# A nanobody against a secreted fungal protein

Target, a secreted protein from leotiomyceta (possibly a single domain of it): MKVSISLIVATLATSVFADLHYTGICVDNPAKGVTVYNKQATEKACAAYKNRNRGDAQWDRCPDCTLKSDHDILFYCQTAAQHIGGDELEYYCKQNGASSSIAW

Starting nanobody (VHH): QVQLVESGGGMVQPGGSLRLSCAASGFTVYRAKMSWVRRAPGKGPEWVSTISENTDDTSYADSVKGRFTISRDNAKNTLYLQMNSLKPEDTALYYCTAKPVPTKPPLPEDRKYWGQGTQVTVSS

Structure prediction before any mutation:
């Protein structure tokens, strides 16, 4: 859930930092309770987030976003410097045909 | 409709054991390639183990080989991960994934079903 920073900055500063993640994937939700990993959207969203430049906040850029794979079984977007915002990744996932995102 | 529901996570001391379950509906687990994937805090997702469709051929990541055993019970339509000799680095959210063959509706090759995960925490 994204809350305006200007409305609750003093009380939710930790929530903004808690929404920053190291990794993420795109997923489809074709029915309630059904989650389907979407590799193609993950690849495209990761590339899009790497090109993002919206400002100076941690989530506004991800210069070290890169697509990683584990045994060619699992592909995911990774940022060692923790640039991924949950709302921002979800935006790119939706722009590339997925329903939502999961970030860690 | 396909669903994967993981359970069996919890807190356990180092050296302990847990068995994770993944109850499947909408497909037959024997007819699916099924895997466990985990995500530890501060790390990317990591493949743990796979069991092949239509066989009992298994494979494991080096980090868990000899300690974890993937299996399934076709009568209960359930996938398991037996985790022994647990270490703090095994602390993670564990996900069940599946690519059934055939699917309804058919999934593109680059897609697979993904559960919601069950948390395993290994600490004293």
């Amino acid at each position: 859930m994204k809350v305006s920073i200007s409305l609750i900055v003093a009380t939710l500063a930790t929530s903004v930092f808690a929404d920053l993640h190291y990794t993420g994937i795109c997923v489809d939700n074709p029915a309630k309770g059904v989650t389907v990993y979407n590799k193609q959207a993950t690849e495209k969203a990761c590339a899009a987030y790497k090109n993002r430049n919206r400002g100076d906040a941690q989530w506004d850029r991800c210069p070290d976003c890169t697509l990683k794979s584990d045994h060619d079984i699992l592909f995911y977007c990774q940022t060692a410097a923790q640039h991924i915002g949950g709302d921002e990744l979800e935006y790119y996932c939706k722009q590339n045909g997925a329903s939502s995102s999961i970030a860690w | 409709q396909v669903q994967l529901v993981e359970s069996g996570g919890g807190m356990v001391q180092p050296g302990g054991s847990l068995r994770l379950s993944c109850a499947a509906s909408g497909f037959t687990v024997y007819r699916a390639k099924m895997s466990w994937v985990r995500r530890a805090p501060g790390k990317g997702p990591e493949w743990v183990s796979t069991i092949s469709e239509n066989t009992d051929d298994t494979s494991y990541a080096d980090s868990v080989k000899g300690r974890f055993t993937i299996s399934r019970d076709n009568a209960k339509n359930t996938l398991y991960l037996q985790m022994n000799s647990l270490k703090p680095e095994d602390t993670a959210l564990y996900y069940c994934t599946a690519k059934p063959v055939p699917t309804k509706p058919p999934l593109p090759e680059d897609r697979k079903y993904w559960g919601q995960g069950t948390q395993v925490t290994v600490s004293s």

Residues are numbered sequentially along each chain, not by an antibody scheme. All effects on binding were estimated from computed structures and have not been tested experimentally.

The site combined a target loop running through Val34, Thr35, Val36 and Tyr37 with a largely hydrophobic surface formed by Ile25, Ile73, Leu74, Tyr76 and Trp104. Binder Asp110 and Lys112 in CDR3, and Trp114 in the adjoining framework, made backbone-to-backbone hydrogen bonds with target Lys39, Tyr37 and Thr35, respectively. The binder's framework residues Arg39, Pro45, Trp47, Tyr95 and Trp114 covered the hydrophobic surface.

## Trial 1

Together, p.Thr50Lys in CDR2 and p.Arg111Thr in CDR3 were predicted to diminish binding. Binder Thr50 had no stable contact, whereas Arg111 had formed a salt bridge with target Asp28, hydrogen-bonded to Asn38 and rested against Val36. Threonine lacks that reach and charge, a possible cause of the loss, although the variant could not be placed reliably on the target.

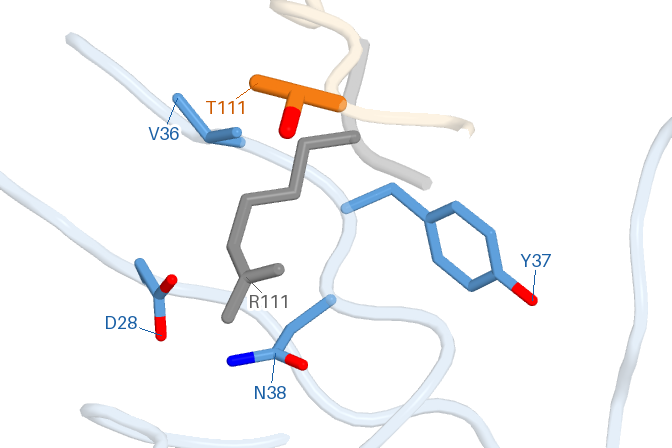
The p.Arg111Thr mutation, with the old side chain in gray, the new in orange, and target Asp28, Val36, Tyr37 and Asn38 in blue. Only one of the repeated predictions is pictured each time, with dashes for its possible hydrogen bonds; the text goes by what most predictions agree on, which may be fewer bonds.

## Trial 2

The CDR3 mutations p.Asp110Arg, p.Arg111Gln and p.Lys112Thr left predicted binding essentially unchanged. Binder position 110 lost its hold on target Lys39, and Gln111 kept only the contact with target Val36. Thr112 preserved the backbone bond and packing with target Tyr37 but not the hydrogen bond to Ile73. The lost polar contacts therefore appeared dispensable, at least in this combination. The starting sequence remained the working design.

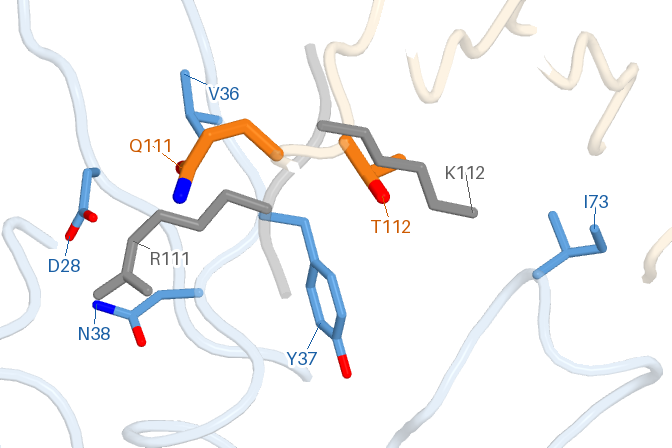
The p.Arg111Gln and p.Lys112Thr mutations beside target Asp28, Val36, Tyr37, Asn38 and Ile73.

## Trial 3

A variant carrying p.Arg111Tyr and p.Tyr113Leu was predicted to bind worse. In CDR3, binder Tyr113 had lain against target Val34 and Val36, sharing the latter with Arg111. Leucine may cover these valines less well than a flat ring, but the new arrangement was uncertain and either mutation could have been responsible.

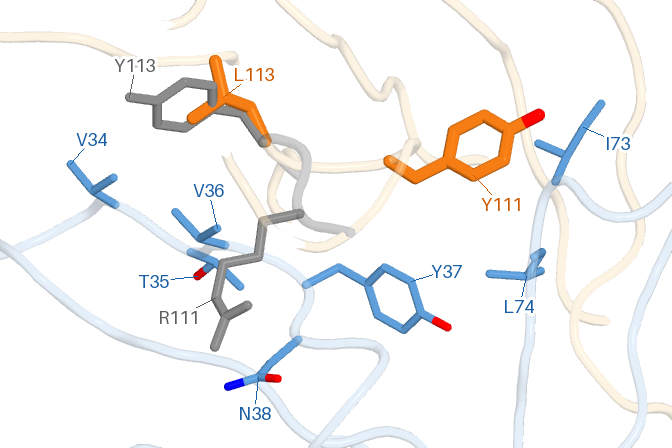
The p.Arg111Tyr and p.Tyr113Leu variant laid onto the earlier pose, with target Val34 to Asn38, Ile73 and Leu74.

## Trial 4

Combining p.Asp110Gln, p.Arg111Leu and p.Tyr113Val gave a predicted loss. The original side chains had contacted the target from Val34 to Lys39, and no dependable model emerged for their replacements. Although leucine and valine suit a nonpolar patch in principle, hydrophobicity alone seemed insufficient here.

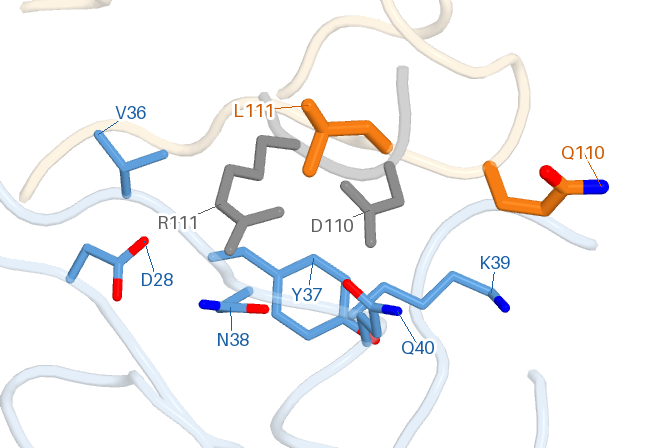
The p.Asp110Gln and p.Arg111Leu mutations with target Asp28 and Val36 to Gln40.

## Trial 5

The CDR3 mutations p.Leu107Tyr, p.Asp110Ser and p.Tyr113Leu were expected to reduce affinity. Binder Leu107 and Tyr113 had both touched target Val36, while Asp110 had paired with target Lys39. Disturbed packing around the valine is plausible, though the variant's position was too uncertain to show it.

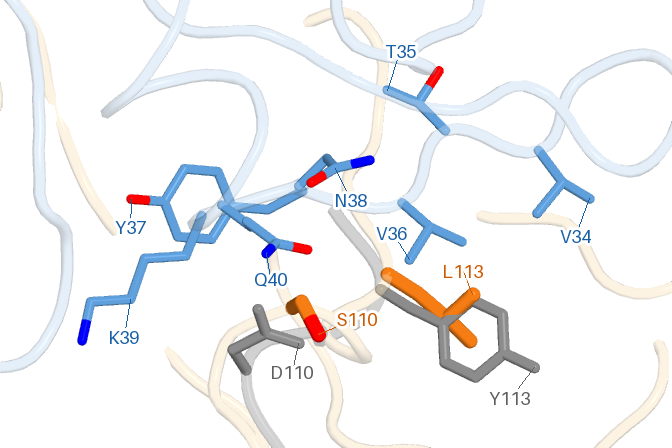
The p.Asp110Ser and p.Tyr113Leu mutations along target Val34 to Gln40.

## Trial 6

With p.Arg31Asn in CDR1 and p.Pro106Asp and p.Lys112Trp in CDR3, the modelled interface improved, and the variant became the working design. Binder Trp112 kept the backbone bond and packing with target Tyr37, giving up lysine's hydrogen bond to the backbone of target Ile73. Binder Trp114 gained contact with target Trp104, while Arg111 let go of target Asn38 and Asp110 stopped resting on target Lys39.

Positions 31 and 106 had no lasting contacts before or after. A broad indole beside an aromatic target residue is thus an attractive explanation, but its contribution was not isolated.

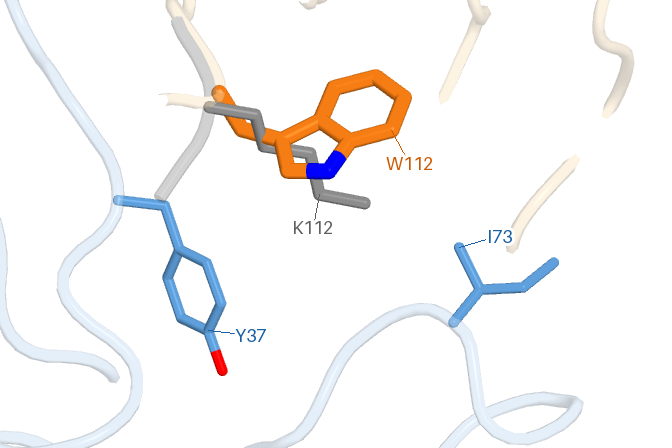
The p.Lys112Trp mutation beside target Tyr37 and Ile73.

## Trial 7

Introducing p.Arg111Lys and p.Trp112Tyr into the new working design was predicted to diminish binding. Binder Arg111 had leaned on target Val36, and Trp112 on target Tyr37. Charge and aromaticity were conserved, yet the variant had no reliable placement, suggesting that size or shape mattered at one or both positions.

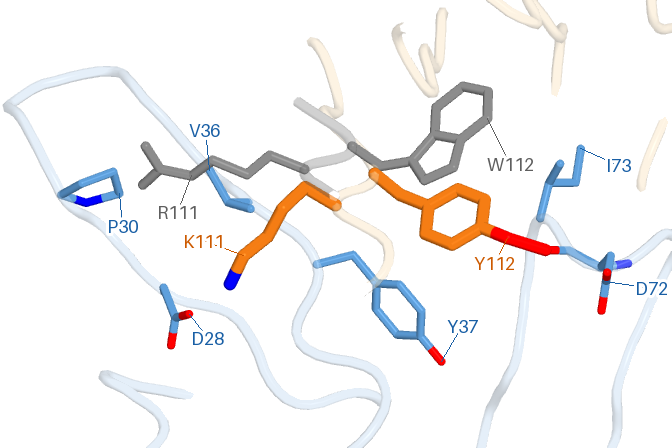
The p.Arg111Lys and p.Trp112Tyr mutations with target Asp28, Pro30, Val36, Tyr37, Asp72 and Ile73.

## Trial 8

The pair p.Trp112Met and p.Tyr113Val produced a predicted loss. It removed the rings that had met target Tyr37, Val34 and Val36. Flexible methionine and short valine probably offered a poorer packing surface, although their contacts could not be established.

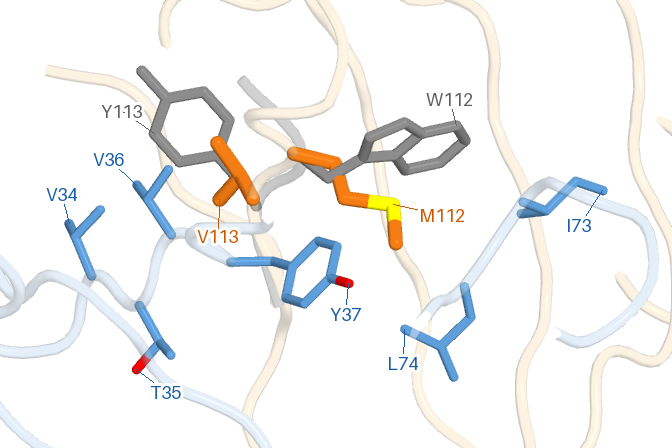
The p.Trp112Met and p.Tyr113Val mutations with target Val34 to Tyr37, Ile73 and Leu74.

## Trial 9

Together, p.Arg111His, p.Trp112Tyr and p.Tyr113Thr were expected to reduce affinity. Each shrank a side chain in the binder segment facing target Val34, Val36 and Tyr37. Thinner coverage of that loop may explain the result, but no trustworthy geometry was obtained.

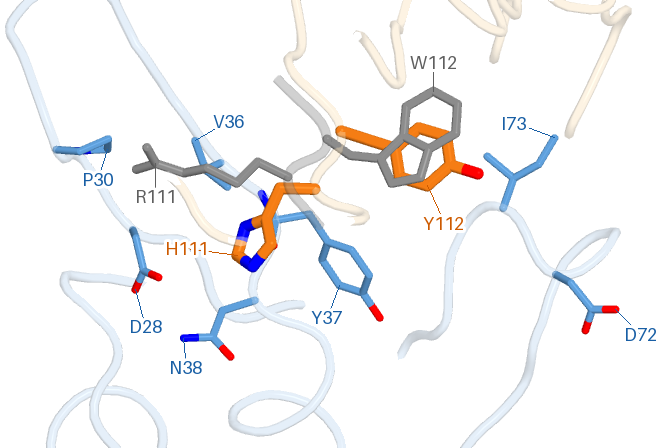
The p.Arg111His and p.Trp112Tyr mutations with target residues including Val36, Tyr37, Asn38 and Ile73.

## Trial 10

The variant with p.Arg111Ile and p.Tyr113Phe was predicted to bind worse. Both original residues had rested on target Val36, and Tyr113 also on target Val34. Retaining a ring at 113 was not enough in this pairing. With the new contacts unresolved, the missing hydroxyl could not be separated from the change to a branched residue at 111.

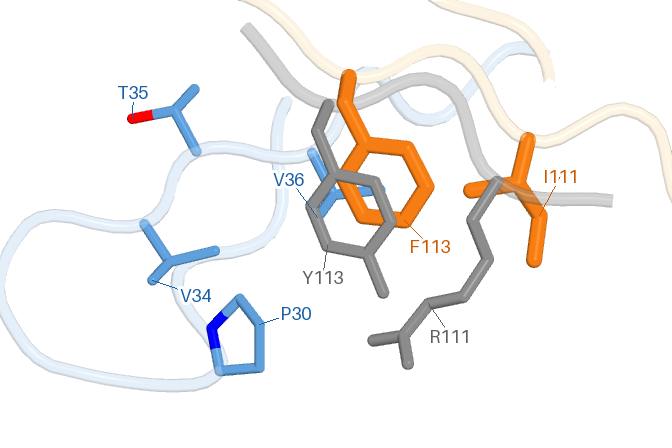
The p.Arg111Ile and p.Tyr113Phe mutations near target Pro30, Val34, Thr35 and Val36.

## Trial 11

The CDR3 mutations p.Val101Thr and p.Pro108Asp were predicted to boost binding, and both entered the working design. Neither position engaged the target consistently before or after, so direct contacts did not explain the gain. Replacing a rigid proline with aspartate might have altered the loop's shape or electrostatics.

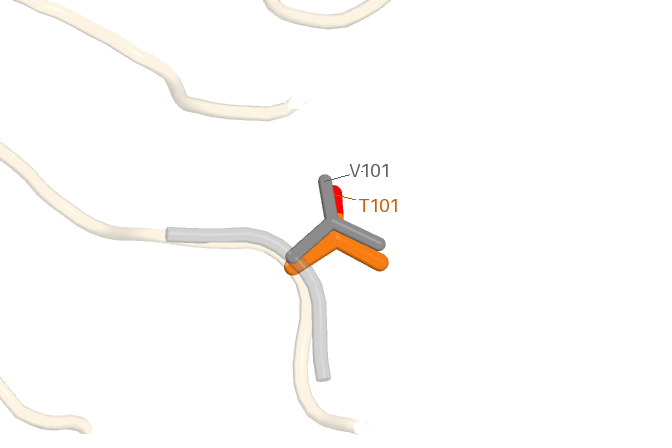
The p.Val101Thr mutation, with no target residue close enough to be drawn.

## Trial 12

With p.Thr101Val, p.Asp106Gly and p.Trp112Ile, the modelled interface deteriorated sharply. In the working design, binder Trp112 now spanned target Tyr37, Ile73 and Leu74. Isoleucine kept the backbone bond and the rest of that packing but missed Leu74. Binder Tyr95 also lost its hydrogen bond to target Trp104, and Gln1 its contact with target Val34, although Lys33 reached target Ile73.

The smaller side chain probably filled the site less well. Positions 101 and 106 still lacked stable contacts, but glycine could also have loosened CDR3.

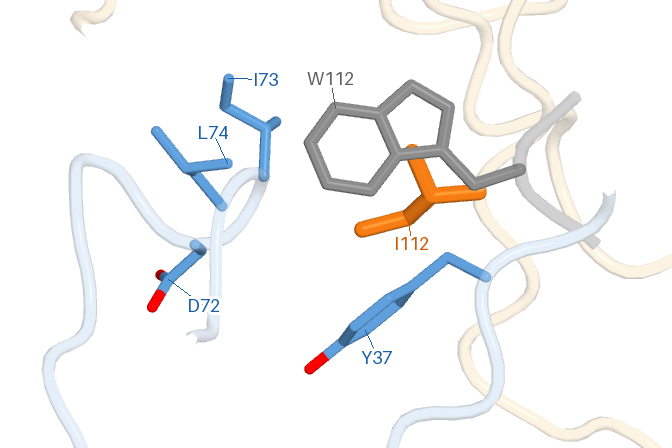
The p.Trp112Ile mutation among target Tyr37, Asp72, Ile73 and Leu74.

## Trial 13

Pairing p.Arg111Leu with p.Trp112Tyr brought a large predicted loss. Tyrosine may be unable to bridge target Tyr37, Ile73 and Leu74 as the indole had, and leucine may fit target Val36 less well than arginine. Both explanations are tentative because the complex could not be modelled with confidence.

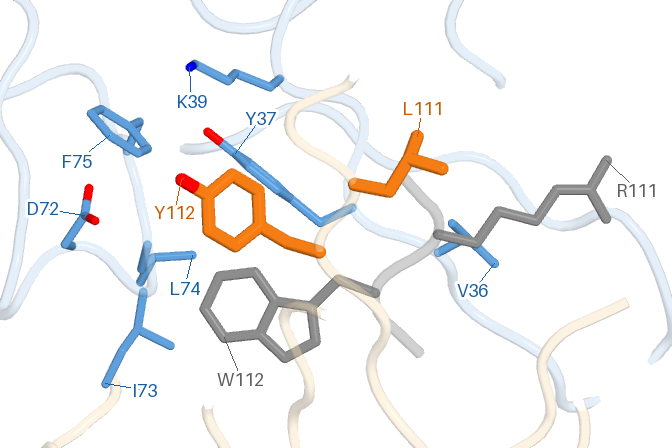
The p.Arg111Leu and p.Trp112Tyr mutations with target Val36, Tyr37, Lys39 and Asp72 to Phe75.

## Trial 14

The reversion p.Thr101Val, together with p.Leu107Glu, was expected to enhance affinity, and both were carried into the working design. Binder Leu107 had by then lost its contact with target Val36, and neither new side chain engaged the target steadily. Framework Arg39 gained a hydrogen bond to the backbone of target Trp104.

Any effect was presumably indirect, perhaps because glutamate suited a disengaged loop position better than leucine. The reversion also suggested that binder Thr101 was not essential.

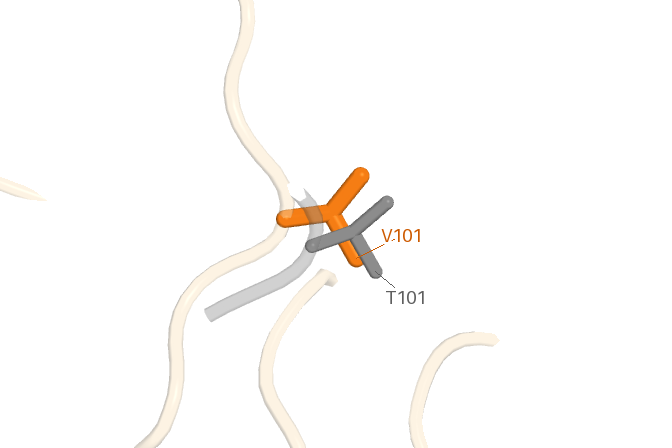
The p.Thr101Val mutation, with no target residue near enough to appear.

## Trial 15

A variant combining p.Arg111Tyr, p.Trp112Ile and p.Tyr113Asn was predicted to bind far worse. The nanobody sat differently: Tyr111 only grazed target Lys39, Ile112 touched only target Ile73, and Asn113 found no stable partner. This segment had lost its cover of the target valines and its backbone bond to Tyr37, suggesting that its side chains helped hold the chains in register.

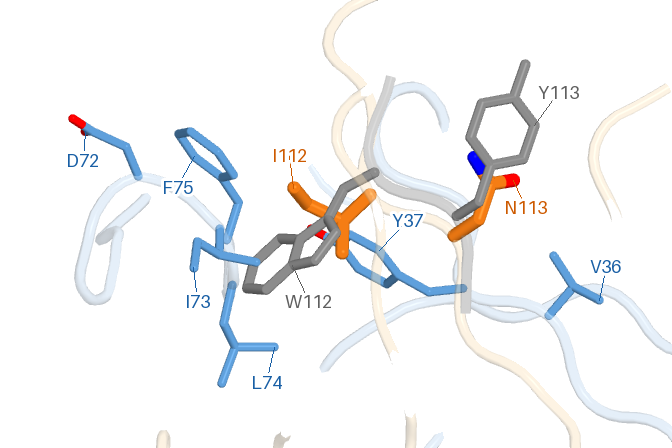
The p.Trp112Ile and p.Tyr113Asn mutations with target Val36, Tyr37 and Asp72 to Phe75, the old binder laid onto the new pose.

## Trial 16

The CDR2 mutation p.Asn54Gly, with p.Arg111Gly and p.Trp112Ile, was expected to reduce affinity greatly. Binder position 54 had no persistent contact in either form. In a changed binding arrangement, Gly111 lost target Val36, while Ile112 left target Tyr37 and Leu74 to lie against Lys39, Ile73 and Phe75. This packing apparently could not replace the original fit and backbone pairing.

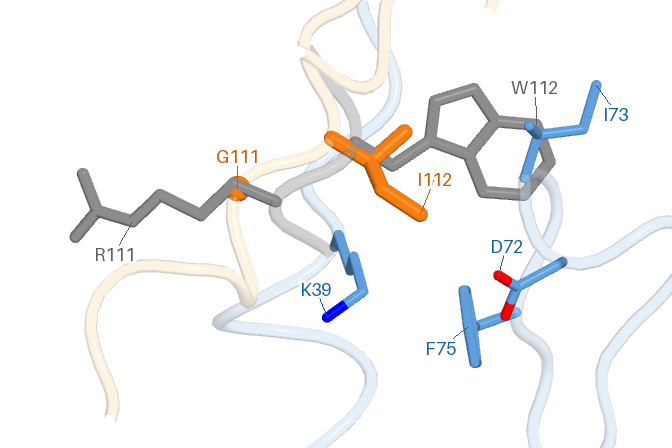
The p.Arg111Gly and p.Trp112Ile mutations with target Lys39, Asp72, Ile73 and Phe75, the old binder laid onto the new pose.

## Trial 17

The CDR3 mutations p.Asp108Asn, p.Glu109Pro and p.Trp112Ile were predicted to diminish binding markedly. Positions 108 and 109 remained without steady contacts, and Ile112 held target Tyr37 and Ile73 but not Leu74. The nanobody shifted: its Lys33 and Lys99 formed salt bridges with target Asp72, and its Val37 met target Leu74.

Meanwhile, binder Arg39 and Trp47 lost hydrogen bonds to target Trp104 and Asp70, respectively, and Pro45 left target Tyr76. The new salt bridges seemingly did not compensate for the displaced framework.

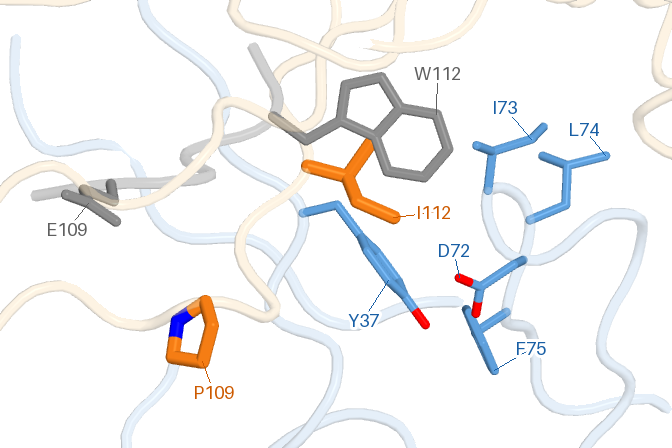
The p.Glu109Pro and p.Trp112Ile mutations with target Tyr37 and Asp72 to Phe75.

## The final design and the target's preferences

The working design from trial 14 was the best overall, differing from the start by p.Arg31Asn, p.Pro106Asp, p.Leu107Glu, p.Pro108Asp and p.Lys112Trp. It was predicted to bind far better than the start, and its interface was modelled with moderate confidence.

Final nanobody: QVQLVESGGGMVQPGGSLRLSCAASGFTVYNAKMSWVRRAPGKGPEWVSTISENTDDTSYADSVKGRFTISRDNAKNTLYLQMNSLKPEDTALYYCTAKPVPTKPDEDEDRWYWGQGTQVTVSS

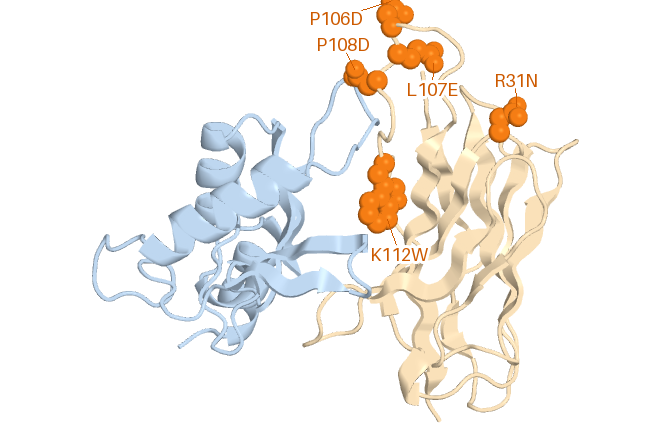
The whole final complex, with the target in pale blue, the binder in pale orange and side chains that differ from the start as orange spheres.

The predictions favored a binder whose backbone at 112 and 114 paired with target Tyr37 and Thr35, supported by large side chains. Trp112 bridged target Tyr37, Ile73 and Leu74, Tyr113 covered target Val34 and Val36, and Arg111 lay against target Val36. Glutamine at 111 was tolerated in one combination, so reach may matter more than charge there. Binder Arg39, Pro45, Trp47, Tyr95 and Trp114 carried the framework interface, although none was varied. Acidic residues at binder positions 106 to 108 accompanied predicted gains without steadily touching the target.

The predictions disfavored smaller replacements for Trp112, substitution of Tyr113, and new salt bridges gained at the cost of framework contacts. Because mutations always came in groups, these preferences apply more firmly to the binder's 111 to 113 segment as a whole than to any single residue.